# Nanobody designs against a muconolactone isomerase domain protein

The target was a muconolactone isomerase domain-containing protein from Actinomycetes.

Target sequence: MPTFMVIATFDPETDLPQMKSVIAEEVAQVKVLQGEGRLTSLHISSARGTVFLGILAEDAAEAQATVQTLPMAKWWAIDVYPTDQPPA

Starting nanobody, numbered sequentially along the chain: QVKLEESGGGSVQTGGSLRLTCAASGRTDSIIAMGWFRQAPGKEREFVSGIIVIYLATGYADSVKGRFTISRDNAKNTVDLQMNSLKPEDTAIYYCAASTNIRRAFAREAINYWGQGTQVTVSS

Predicted complex (target, then binder):
Amino acid sequence: MPTFMVIATFDPETDLPQMKSVIAEEVAQVKVLQGEGRLTSLHISSARGTVFLGILAEDAAEAQATVQTLPMAKWWAIDVYPTDQPPA
Amino acid sequence: QVKLEESGGGSVQTGGSLRLTCAASGRTDSIIAMGWFRQAPGKEREFVSGIIVIYLATGYADSVKGRFTISRDNAKNTVDLQMNSLKPEDTAIYYCAASTNIRRAFAREAINYWGQGTQVTVSS
Repeated sequence: MPTFMVIATFDPETDLPQMKSVIAEEVAQVKVLQGEGRLTSLHISSARGTVFLGILAEDAAEAQATVQTLPMAKWWAIDVYPTDQPPA
Repeated sequence: QVKLEESGGGSVQTGGSLRLTCAASGRTDSIIAMGWFRQAPGKEREFVSGIIVIYLATGYADSVKGRFTISRDNAKNTVDLQMNSLKPEDTAIYYCAASTNIRRAFAREAINYWGQGTQVTVSS
């Protein structure tokens, strides 16, 4: 199953109180996706307001749908990058 | 409308430790990041460390990585900076900072609220 790199950038007009109100649900969903093996990495660039997610999925549409189960995704511009595994 | 109050500053010898605390009060609902900047005499205020509410991600200036640890108590709206292995170069006024800028959380010019500052002095 391929890995996708998903780049999620916060809208500069994000409703911050509303976004903060979903943090507990966001953390819970992250743990669900990690436990299912679908979320393989999670990094944040606070300098750019950007979240980087490694997603195992059958295709790019499934990768995007997986990320959109995260409550914070409503405030993201989402770009999905298919990736290739370099040789070991 | 947001008040930041620092505590825990003081004087120590090289190799010593200090713990700074910042308490936020007032209208904190739009704050998405809190952290610490410092200002040595004759220098500009520089980023030291910060924590963002999104997954509680932390950041550190290269000069303090491995020696300083930032932590947050969400119940008390406090942020602590544990400073270990202190050096004379760490001598500065340390300022608590809070940001409402999701795209540039720890850019100095994007900080919305500053504390009054607490002096940290590290002697040789």

All structures and binding outcomes here are computational predictions, and none comes from an experiment.

## F106L

Binder Phe106, in CDR3, packed against target Ser46. The F106L variant was predicted to associate about as readily as the starting design, which remained the current lead. Leucine made no consistent target contact, suggesting that the ring had contributed little.

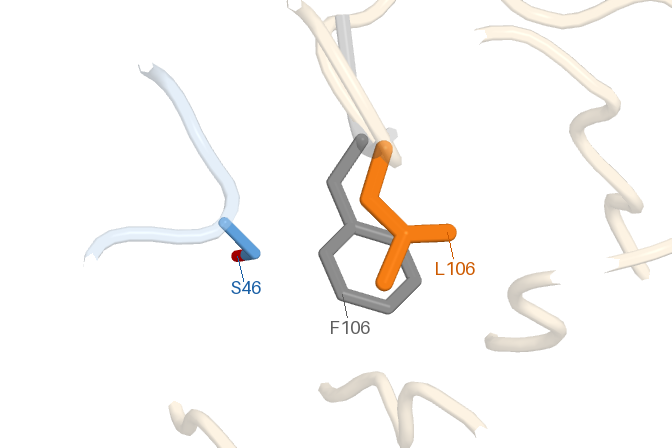
F106L beside target Ser46, with the old side chain in gray, the new one in orange and target residues in blue. Dashes in these pictures mark polar contacts in a single prediction; the description keeps to bonds found in a majority of the models.

## Y55F/R103I

Binder Tyr55, in CDR2, hydrogen-bonded to target Glu26 and packed against it, Val30, Leu42 and Ile44. In CDR3, Arg103 lay against target Thr9 and Pro12 and bonded to the Phe10 backbone. In silico, affinity fell far below the current lead's, and no reliable pose emerged. Both mutations removed hydrogen-bonding groups, so either could have been responsible.

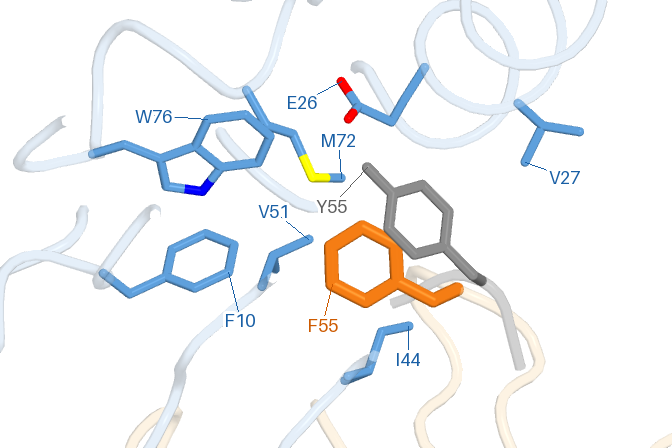
Y55F among target residues including Glu26, Ile44 and Val51.

## S30L

Binder Ser30, in CDR1, only grazed target Leu16, Pro17 and Lys20. Set against the current lead, S30L was indistinguishable in predicted binding and was not kept. Leucine packed on target Pro17 while binder Ile32 lost contact with target Lys20, perhaps an even trade.

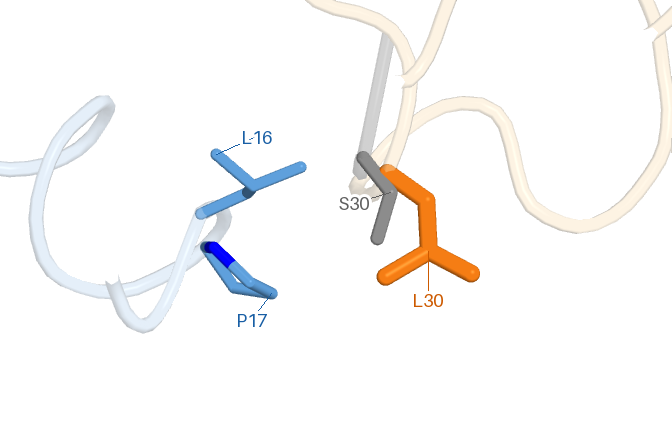
S30L near target Leu16 and Pro17.

## I102F

Binder Ile102, in CDR3, packed against the hydrophobic target residues Phe10 and Leu16. Upon I102F, the modelled complex formed far less readily than with the current lead. No dependable pose was found, but the larger, flat ring may have fitted this spot poorly.

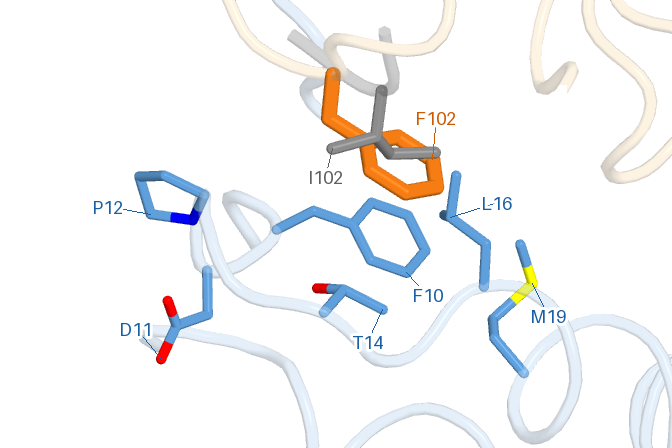
I102F with target Phe10, Leu16 and neighboring residues.

## I102T

The same isoleucine, resting on target Phe10 and Leu16, next became threonine. The computed binding verdict against the current lead was strongly unfavorable, again without a trustworthy pose. Threonine keeps the branching but is smaller and polar. Together with I102F, this suggested a need for both hydrophobicity and the right size.

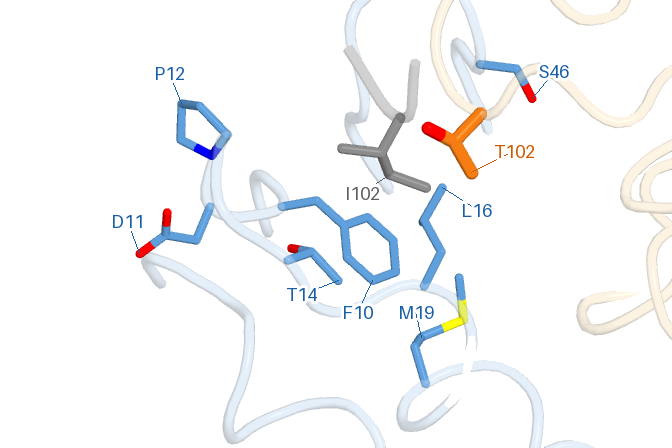
I102T with target residues including Phe10, Leu16 and Met19.

## S30A/I52V

Binder Ser30 sat at the fringe of target Leu16, Pro17 and Lys20, and Ile52, in CDR2, brushed target Ser46. Introducing S30A/I52V was predicted to leave binding about level with the current lead, which stayed in place. Ala30 packed on target Leu16, Val52 still only skimmed Ser46, and binder Arg103 gained a hydrogen bond to the target Arg48 backbone. Trimming these marginal side chains apparently mattered little.

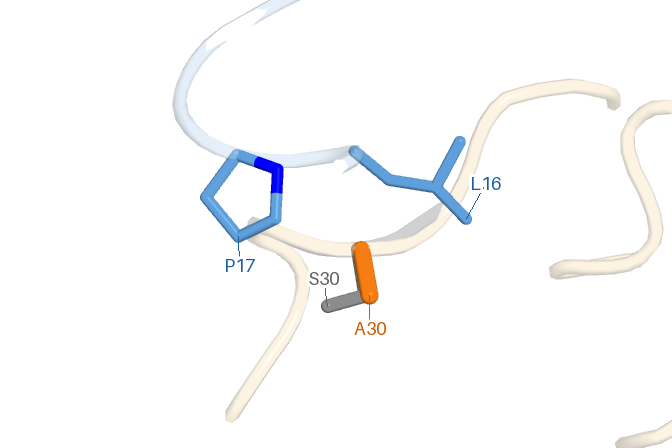
S30A near target Leu16 and Pro17.

## I31Y/F106S

Binder Ile31, in CDR1, hydrogen-bonded through its backbone to target Lys20, while Phe106 rested on target Ser46. The double variant was predicted to associate far less readily than the current lead and had no credible pose. The tolerance of F106L cast some suspicion on the bulky Tyr31, but serine is a more drastic replacement than leucine, and neither mutation was tested alone.

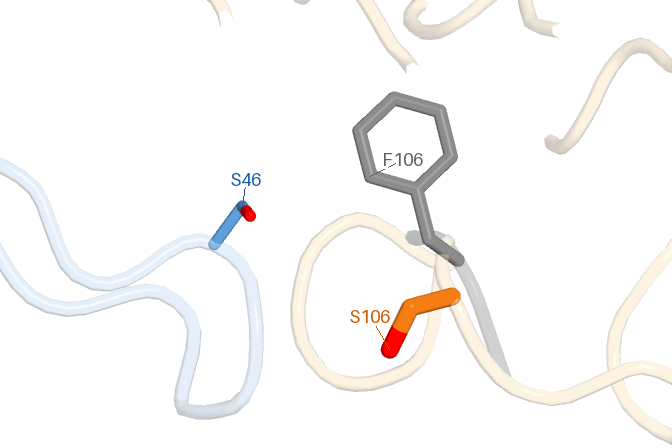
F106S beside target Ser46, with the variant superimposed on the earlier design's pose.

## Y55F

Alone, Y55F removed only the hydroxyl from the binder tyrosine that bonded to target Glu26 and packed against Val30, Leu42 and Ile44. Computed affinity declined sharply relative to the current lead, and the binder could not be placed reliably. The hydrogen bond to Glu26 probably helped anchor the ring in this largely hydrophobic site. This mutation was also enough to account for the Y55F/R103I result.

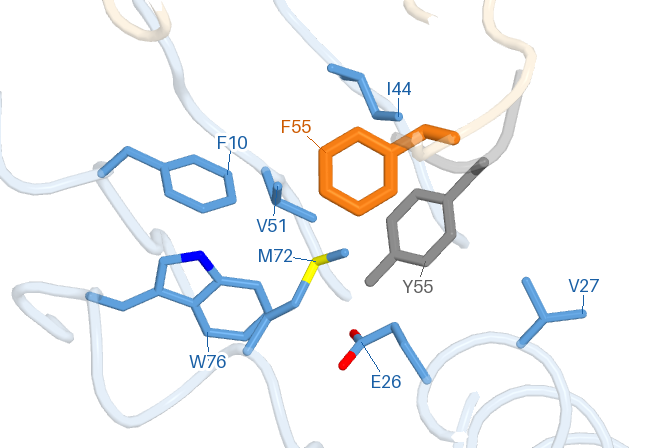
Y55F, overlaid on the earlier design's pose, with target residues including Glu26, Ile44 and Trp76.

## A57G/I102L

Binder Ala57, in CDR2, touched target Ile44, and Ile102 sat on target Phe10 and Leu16. Compared with the current lead, predicted binding was far inferior, with no convincing pose. Glycine removes a methyl group and loosens the backbone, while leucine moves the side chain's branch point. A strict shape requirement at 102 would fit the earlier results, though A57G could also have been the cause.

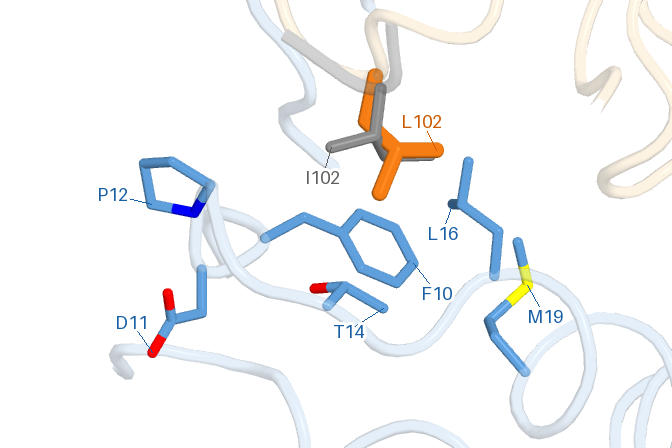
I102L with target Phe10, Leu16 and nearby residues.

## Y55G/R103H

This design replaced binder Tyr55, the partner of target Glu26, and Arg103, which reached target Thr9, Phe10 and Pro12. The modelled complex formed much less readily than the current lead's, and its arrangement was uncertain. Glycine gave up both ring and hydroxyl, a plausible explanation in itself, so the effect of the shorter histidine remained unknown.

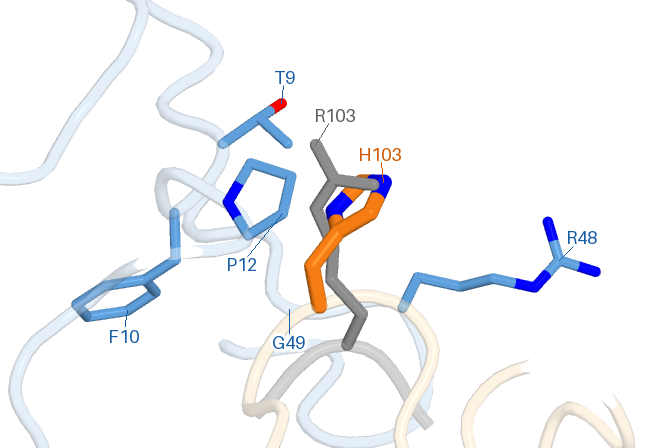
R103H near target Thr9, Phe10, Pro12, Arg48 and Gly49.

## Y55H/R103S

Here histidine replaced the binder tyrosine at target Glu26, and serine replaced the arginine lying along target Thr9 and Pro12. The predicted verdict relative to the current lead was heavily unfavorable, and no pose could be trusted. Histidine can donate a hydrogen bond but may have been too short to reach Glu26. Losing the arginine could have contributed too.

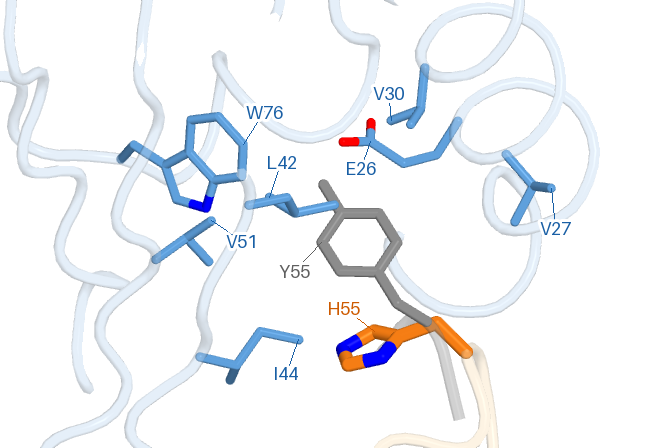
Y55H, placed on the earlier design's pose, with target residues including Glu26, Val30 and Leu42.

## I31V/V53D

Binder Ile31 made its backbone bond to target Lys20, and Val53, in CDR2, packed on target Ile23. Introducing I31V/V53D raised predicted binding, and this design became the current lead. Val31 kept the backbone bond, Asp53 formed a salt bridge with target Lys20, and binder Arg103 gained a bond to the target Arg48 backbone. Pairing a carboxylate with the lysine was the likeliest benefit, although the mutations were not separated.

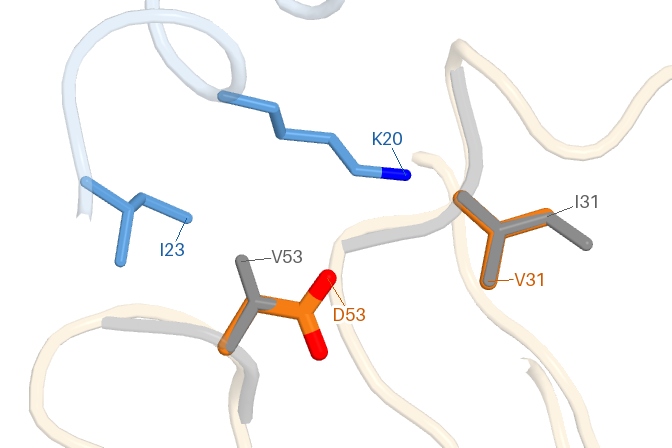
I31V/V53D with target Lys20 and Ile23.

## I52S

In the current lead, binder Ile52 packed on target Ile44. The I52S variant was predicted to associate more readily and took over as lead. Ser52 only lightly touched target Ser46, against which binder Ala105 now packed, while binder Arg103 lost backbone bonds to target Arg48 and Gly49. These contacts did not clearly explain the gain, though a smaller side chain may have let CDR3 settle differently.

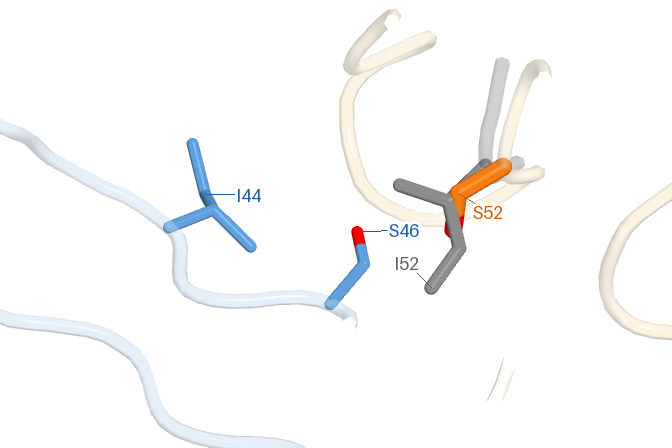
I52S near target Ile44 and Ser46.

## I32M/A105Y

Binder Ile32, in CDR1, packed on target Leu16 and Lys20. Ala105, in CDR3, touched target Ser46 and shared a backbone hydrogen bond with it. In silico, affinity dropped far below the current lead's. Met32 retained only Leu16, and Tyr105 packed on Ser46 without the bond. Binder Ile102 picked up target Pro12, while Arg103 shifted from target Thr9 and Phe10 onto Arg48 and Gly49, losing a hydrogen bond to the Arg48 backbone. The large tyrosine may have displaced CDR3, but methionine's share was unresolved.

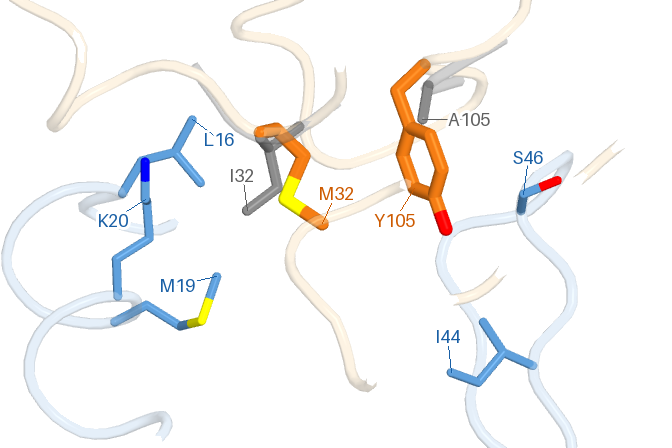
I32M/A105Y with target Leu16, Met19, Lys20, Ile44 and Ser46.

## I32V/F106Y

Binder Ile32 lay against target Leu16 and Lys20, and Phe106 against target Ser46. Set against the current lead, I32V/F106Y was superior in predicted binding and was carried forward. Val32 kept only Leu16, while Tyr106 covered target Ser46 and Ala47. Binder Ser52 now hydrogen-bonded to Ser46, and Asp53 packed on target Lys20 and Ile23. Binder Ile54 lost target Met19, and Arg103 lost its packing on target Phe10 and its bond to Arg48. The pair may have seated CDR2 better, though neither mutation could be credited alone.

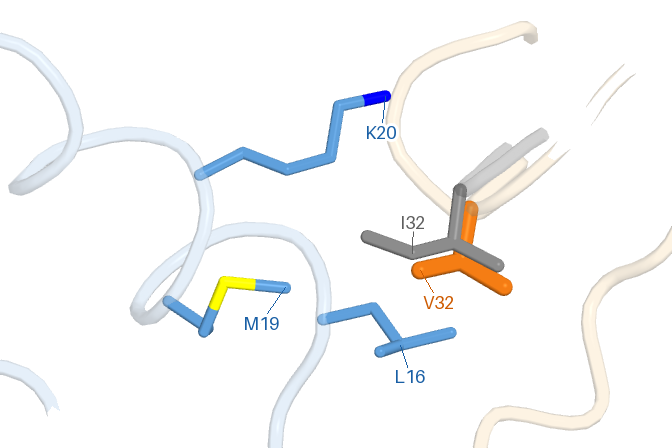
I32V near target Leu16, Met19 and Lys20.

## Y55L/R103L

Binder Tyr55 still bonded to target Glu26, and its packing now included Val51. Arg103 rested on target Thr9 and Pro12. Upon Y55L/R103L, the modelled complex formed less readily than the current lead's. Leu55 kept much of the packing and added target Val27, but lost Val51 and the hydrogen bond. Leu103 touched target Phe10, Pro12 and Gly49, while binder Ile102 lost target Thr14 and a backbone bond to Gly49. Hydrophobic contact apparently did not make up for the lost bonds.

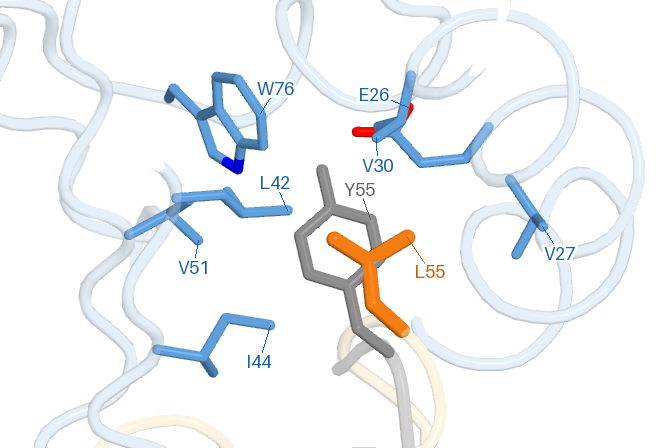
Y55L among target residues including Glu26, Val27, Val30 and Leu42.

## D29G/Y55M

Binder Asp29, in CDR1, packed on target Pro17 and bonded through its backbone to Lys20, while Tyr55 held target Glu26. The computed binding verdict against the current lead was unfavorable. Gly29 kept the backbone bond but lost Pro17. Met55 reached target Val27 but gave up Leu42, Val51 and the Glu26 bond, and binder Ile102 exchanged target Thr14 for Pro12. The result again fitted a need for tyrosine, although D29G may have added to the decline.

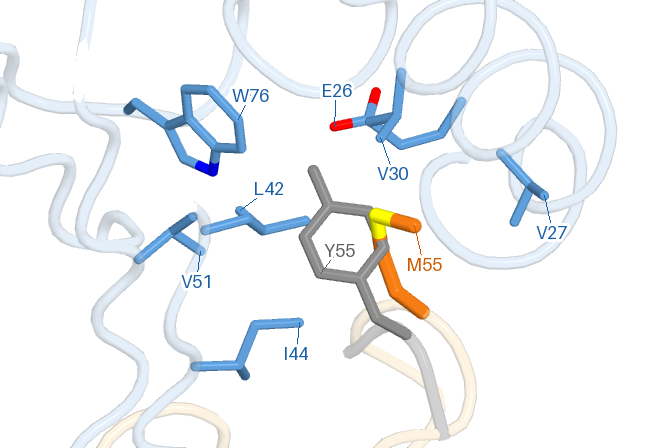
Y55M among target residues including Glu26, Val27, Val30 and Ile44.

## What the predictions favor

The best design carried I31V/I32V/I52S/V53D/F106Y. Its predicted binding was far better than the starting nanobody's, and its interface was modelled with confidence.

Final sequence: QVKLEESGGGSVQTGGSLRLTCAASGRTDSVVAMGWFRQAPGKEREFVSGISDIYLATGYADSVKGRFTISRDNAKNTVDLQMNSLKPEDTAIYYCAASTNIRRAYAREAINYWGQGTQVTVSS

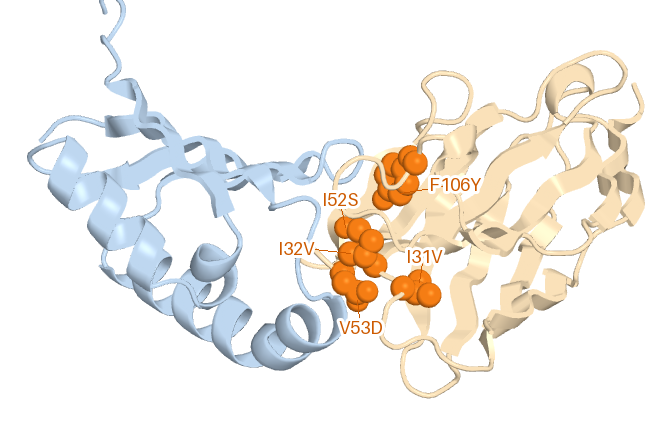
The final complex, with the target in pale blue, the binder in pale orange and the changed side chains as orange spheres.

The predictions favored tyrosine at binder position 55, bonding to target Glu26 and packing on Val30, Leu42, Ile44 and Val51. They also favored isoleucine at 102, against target Phe10, Thr14 and Leu16. Every design that replaced either residue fared worse. Binder Ile54 and Ala57 added hydrophobic cover on target Ile44, and Arg103 lay on target Thr9 and Pro12, though none of these was tested alone.

Target Lys20 appeared best served by backbone bonds from binder residues 28, 29 and 31 and a carboxylate at 53, with compact valines at 31 and 32. Around target Ser46 and Ala47, the best design placed a small polar serine at 52, alanine at 105 and tyrosine at 106. Binder position 30 tolerated both alanine and leucine without benefit.

The predictions argued most clearly against removing the Tyr55 hydroxyl or putting an aromatic or polar residue at 102. Tyrosine at 31 or 105 also warranted caution, although that evidence came only from paired mutations.